# Mutations at the interface between a minibinder and a Rikenellaceae nitroreductase family protein

A tyrosine carried on a loop was the most distinctive residue of the binding site on the target, a nitroreductase family protein from Rikenellaceae. The site consisted mainly of loops and included several arginines, a lysine and some acidic residues. The binder was a helical minibinder of 75 residues.

Target sequence: MEFKDVMKKRRSTRRYTGQPVEKEKLIRAMELVLRAPSSKNTRSTRLMAVTDLKRAQKLGKLRDYGSSLLEEAGAAIIILGDEEASPMWQTNATIMASYLQLALVDEGLASCWVHVGDYRTLQDDSNSQRSEDYVKELFPEIPANYRVWSVIGVGYADYTPKPLPEYEGPERIIFIE

Starting binder sequence: GFEYLKEMTDEELWKLLEESVEEYKKTGDKEVRKLVLRIIDELLKRPEGQDEFDALISYMLANKDVVGPGVYDIN

Every complex described here was modeled, and every binding outcome was predicted from those models rather than measured. Each mutant was made from, and compared with, the best design so far, called the template.

In the starting model, L37 and D41 of binder helix 3 and M60 of helix 4 lay against the tyrosine, target Y65. Binder R33 paired with target D124, while binder E48 and E52 formed salt bridges with target R15 and K162, respectively. The binder's C-terminal tail reached target R10, S12 and W113.

## Helices 3 and 4 and their connecting loop

F53->E, in helix 4, was predicted to impair binding severely. The phenylalanine had rested against target R14, and the mutant could not be placed reliably on the target. Although glutamate can pair with arginine, the result suggested that its charge was no substitute for the broad aromatic surface, which may also have supported the binder's own fold. The starting design remained the template.

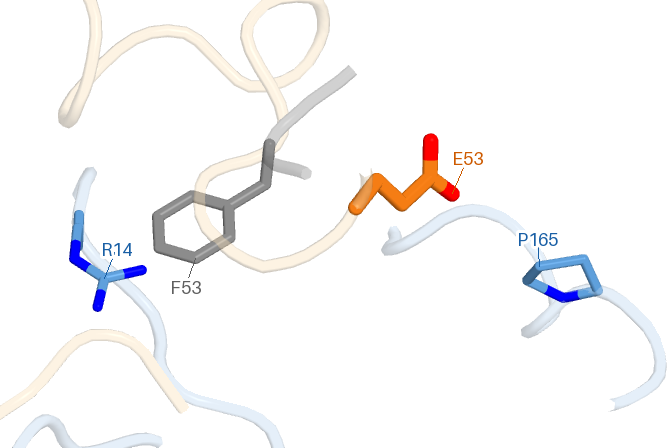
F53->E near target R14 and P165, with the mutant laid onto the template's pose, the old side chain in gray, the new one in orange and target residues in blue. These views use one predicted model apiece and draw its polar contacts as dashes; only those that persist from model to model count as bonds in the text.

The mutant combining E48->R, G49->S and E52->N ranked far lower and was discarded. In the template, loop residue E48 formed a salt bridge with target R15, lay against Y159 and shared a backbone hydrogen bond with K162. Binder G49 grazed that lysine, and E52 in helix 4 paired with its charge. No dependable complex emerged for the mutant. Removing both acids and adding an arginine beside basic target residues was plausibly unfavorable, but the mutations could not be judged separately.

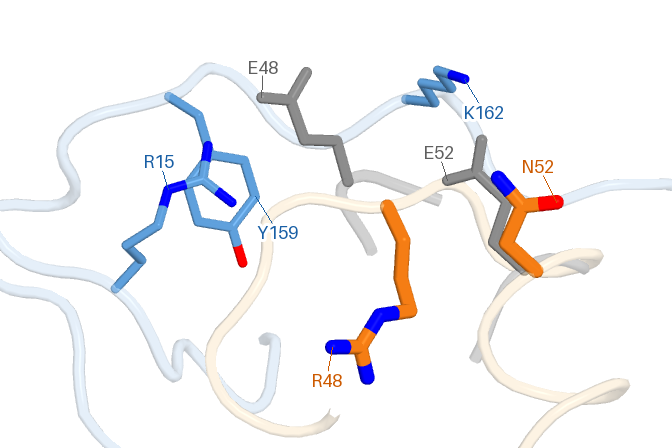
E48->R and E52->N, laid onto the template's pose, with target R15, Y159 and K162.

With R46->I, at the end of helix 3, the binder was predicted to bind more weakly. The backbone of R46 had hydrogen-bonded to target R15, whereas the isoleucine made no persistent contact. Binder K45 also lost its backbone bond to R15, and E48 lost its contacts with target R15 and Y159. Binder K6 gained a salt bridge with target E71, and I40 and L44 settled against target Y65, evidently without compensating. The branched side chain may have shifted the end of the helix and the loop beyond it. R46 was retained.

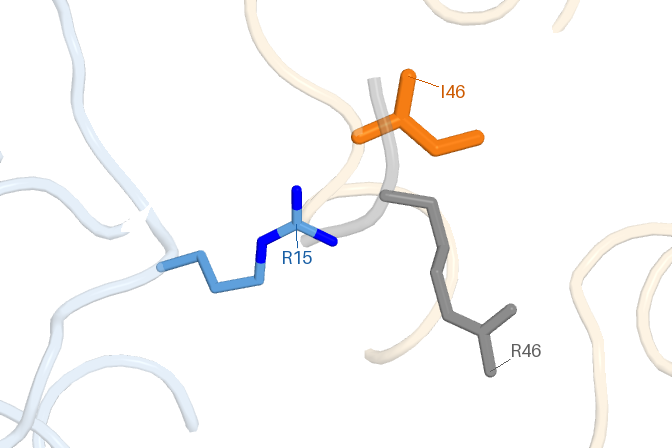
R46->I beside target R15.

E48->T also ranked lower than the template and was not kept. The mutant's position on the target was uncertain, so its contacts could not be read. Threonine is short and neutral and cannot reproduce the glutamate's salt bridge with target R15, which offered a likely explanation.

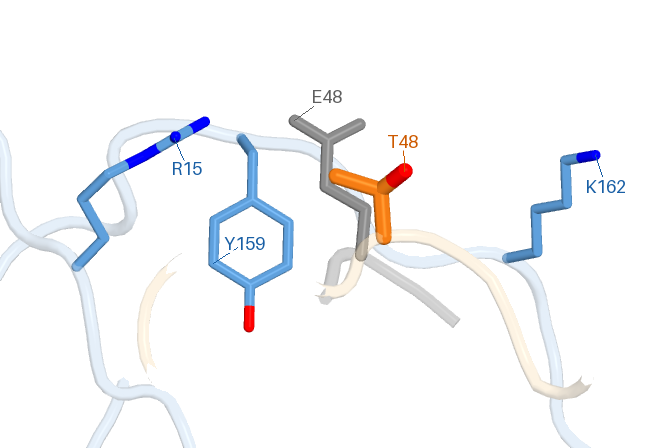
E48->T with target R15, Y159 and K162.

Together, R38->E, F53->Y and M60->Q were expected to reduce affinity. R38 in helix 3 had touched target D64 and hydrogen-bonded to its backbone, while F53 and M60 in helix 4 had met target R14 and Y65, respectively. Modeling gave no trustworthy arrangement for the mutant. An acid beside D64, an added hydroxyl near R14 or a more polar neighbor for Y65 could each have contributed. The template was unchanged.

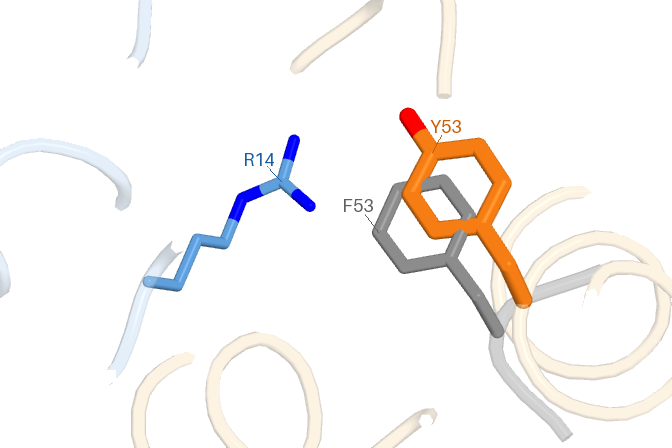
F53->Y beside target R14.

A large loss of affinity was predicted for R38->K, E48->S and E52->S in combination, and none was carried forward. Lysine preserved the positive charge near target D64, but the serines removed the carboxylates that had paired with target R15 and K162. The mutant had no well-defined binding mode. Like the earlier mutant that replaced both glutamates, it pointed to a need for negative charge here, although a contribution from position 38 could not be excluded.

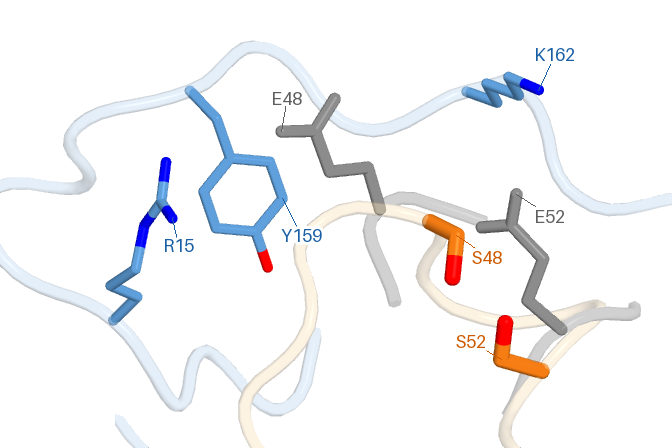
E48->S and E52->S with target R15, Y159 and K162.

## Along helix 3 and into the loop

K30->E, in helix 3, was predicted to improve binding, and this mutant became the template. Neither the lysine nor the glutamate made a lasting contact with the target. The differences lay near the binder's C-terminus: the V71 backbone bonded to target Y65, D73 met target Y119, and I74 left target W113 for Y65. A more negative binder may have suited the site's many basic residues, but the contacts did not explain how position 30 exerted its effect.

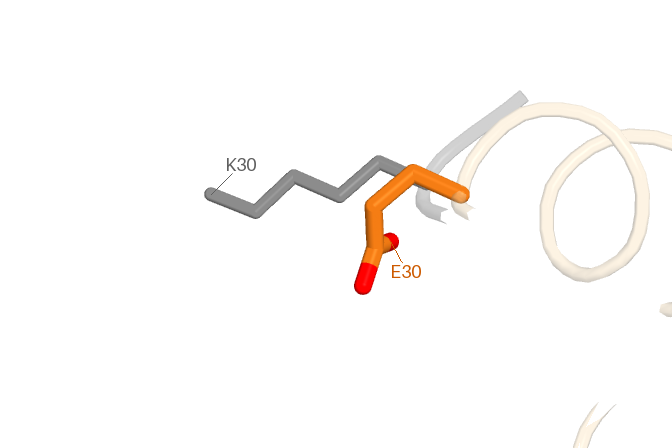
K30->E, with no target residue close enough to be drawn.

On this new template, L37->Y, P47->I and G49->Y gave a mutant predicted to bind much more weakly. L37 had nestled against target Y65, while loop residues P47 and G49 had only brushed target Y159 and K162. The mutant could not be positioned with confidence and was set aside. A larger ring may have crowded Y65, or replacing the proline and glycine may have reshaped the loop that presented E48.

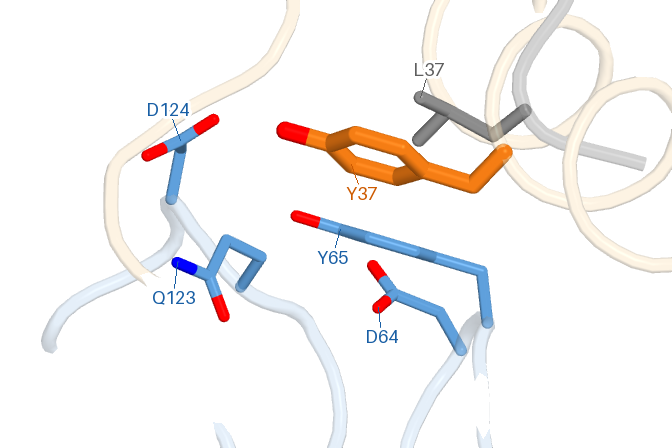
L37->Y among target D64, Y65, Q123 and D124.

L44->S, P47->R and E52->D, introduced together, ranked far below the template and were dropped. L44 in helix 3 had made glancing contact with target R14, Y65 and G66, P47 had lain at the edge of Y159, and E52 had paired with K162. With no reliable model of the mutant complex, the causes remained inferences. Serine removed hydrophobic bulk, arginine brought positive charge toward a basic surface, and aspartate shortened the reach to the lysine.

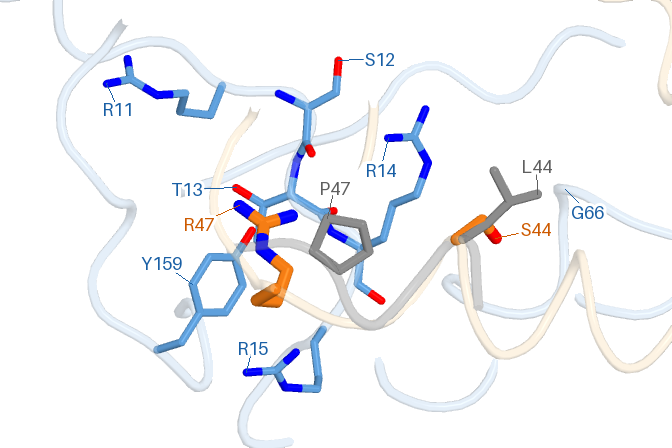
P47->R and L44->S, laid onto the template's pose, with target R11, S12, T13, R14, R15, G66 and Y159.

## The C-terminal segment

D73->F, in helix 5, was expected to reduce affinity sharply. The aspartate had lain against target Y119 and hydrogen-bonded to it, and no convincing placement was found for the mutant. Phenylalanine might in principle stack with a tyrosine, but this position, near target R63 and H115, appeared to favor a small acidic side chain over a bulky nonpolar one. D73 stayed in the template.

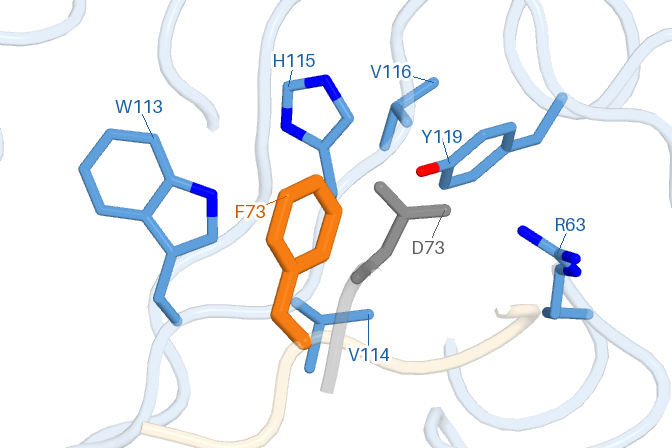
D73->F, laid onto the template's pose, with target R63, W113, V114, H115, V116 and Y119.

The terminal mutation N75->V ranked higher and was carried forward with K30->E. The backbone of N75 had hydrogen-bonded to target S12 and R14. Valine kept the bond to S12 and added contact with target W113, while binder D73 lost its interactions with target Y119. A compact hydrophobic side chain against the indole ring probably accounted for the gain. The result also implied that the contact between D73 and Y119 was itself dispensable.

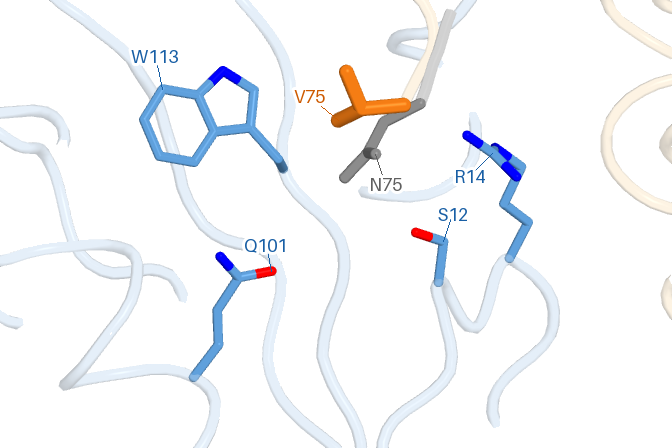
N75->V with target S12, R14, Q101 and W113.

## The basic patch and the tyrosine loop

E52->D alone was predicted to weaken binding greatly, so the glutamate was kept. E52 had formed a salt bridge with target K162, and the mutant's binding mode was unresolved. Because aspartate has the same charge but is one methylene shorter, reach or geometry seemed to matter; its lower helix propensity may also have played a part. This mutation could therefore have explained much of the earlier loss seen when it accompanied L44->S and P47->R.

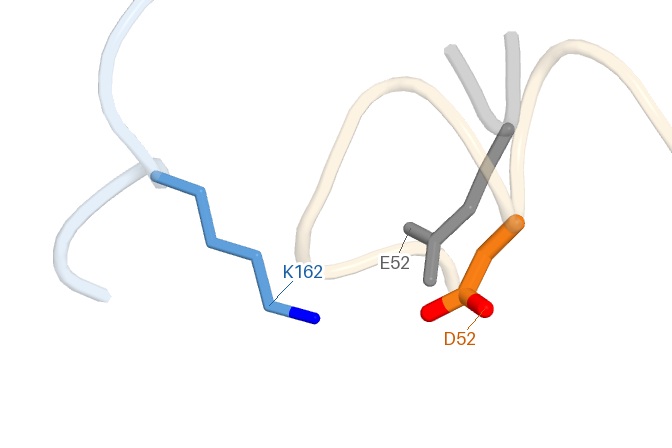
E52->D beside target K162.

E48->F was predicted to impair binding and was not adopted. The glutamate had engaged target R15, Y159 and K162, whereas the phenylalanine held no stable contact, even with the aromatic Y159. Binder K45 and R46 lost their backbone bonds to target R15, as did V67 to target Y65. New contacts joined binder P47, D73 and V75 to target Y159, R63 and R14, respectively, but apparently did not offset these losses. The glutamate thus seemed to help hold its neighbors in place as well.

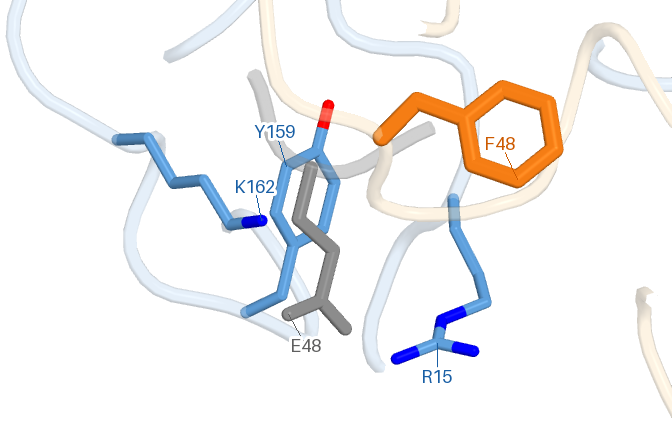
E48->F with target R15, Y159 and K162.

The mutant carrying I40->V, P47->V and Y72->D was predicted to bind more tightly and became the template. Locally, little changed. V40 in helix 3 still lay against target Y65, V47 in the loop only skimmed target Y159, and position 72 in helix 5 had no consistent contact before or after. Elsewhere, the backbones of binder G68 and G70 gained hydrogen bonds to target Y65, and that of V75 to target R14. Binder R46 lost its bond to R15, and F53 its contact with R14. The C-terminal segment may have fitted better around Y65, but no single mutation could be credited.

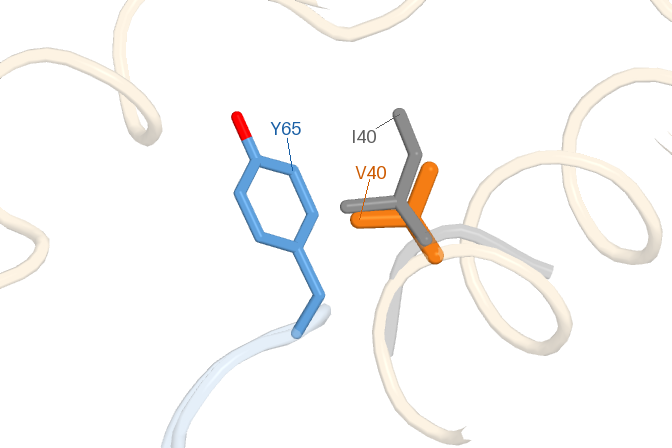
I40->V beside target Y65.

E48->V ranked lower than this template, which was retained. Valine preserved the contacts with target Y159 and K162, including the backbone hydrogen bond, but lacked the salt bridge with R15. Binder R38 also came close to the like-charged target K61. With the other contacts at position 48 intact, the missing charge pair was the likeliest cause, consistent with the threonine and phenylalanine mutants.

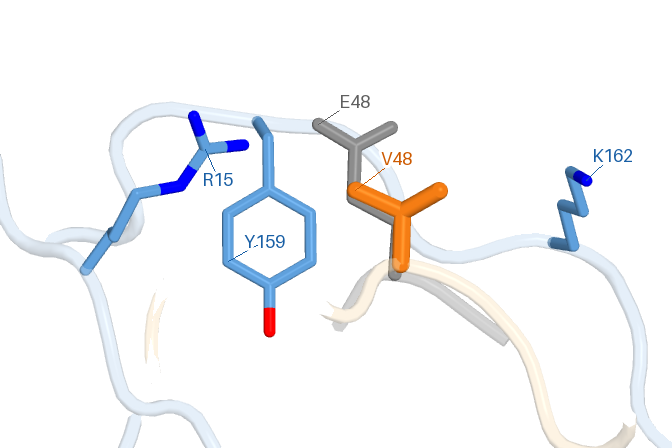
E48->V with target R15, Y159 and K162.

## The complete interface

The best design carried K30->E, I40->V, P47->V, Y72->D and N75->V. It ranked far higher than the starting design, and its interface was predicted with confidence.

Final binder sequence: GFEYLKEMTDEELWKLLEESVEEYKKTGDEEVRKLVLRIVDELLKRVEGQDEFDALISYMLANKDVVGPGVDDIV

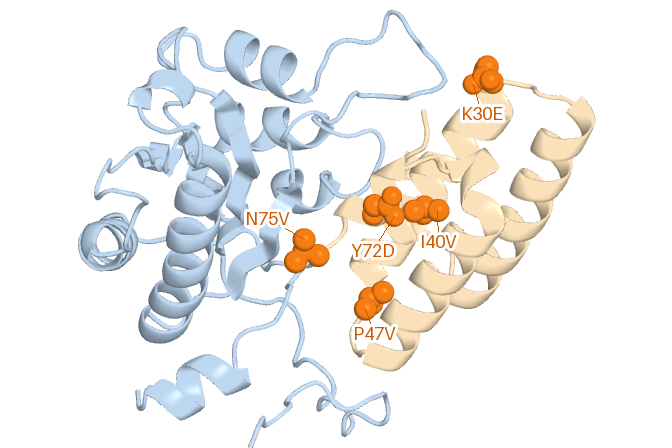
The whole final complex, with the target in pale blue, the binder in pale orange and the side chains that differ from the start as orange spheres.

The predictions favored a binder that surrounded target Y65 with mostly aliphatic side chains, at L37, V40, M60, V67 and I74, and offered it backbone hydrogen bonds from V67, G68, G70 and V71. Alongside them, binder D41 bonded to target G66 and S68, K45 to R15 and S68, and R33 paired with D124. These roles rested on the modeled contacts, since none of these positions was mutated alone.

The clearest predicted preference was for glutamate at binder positions 48 and 52, facing target R15 and K162. The models also favored a small hydrophobic residue at position 75 against target W113, and aspartate at 73, which finally paired with target R63. Glutamate was preferred to lysine at position 30, away from direct contact. The changes to avoid, by these predictions, were removing the charge at 48, shortening the acid at 52, and introducing an acid at 53, isoleucine at 46 or a bulky aromatic ring at 73.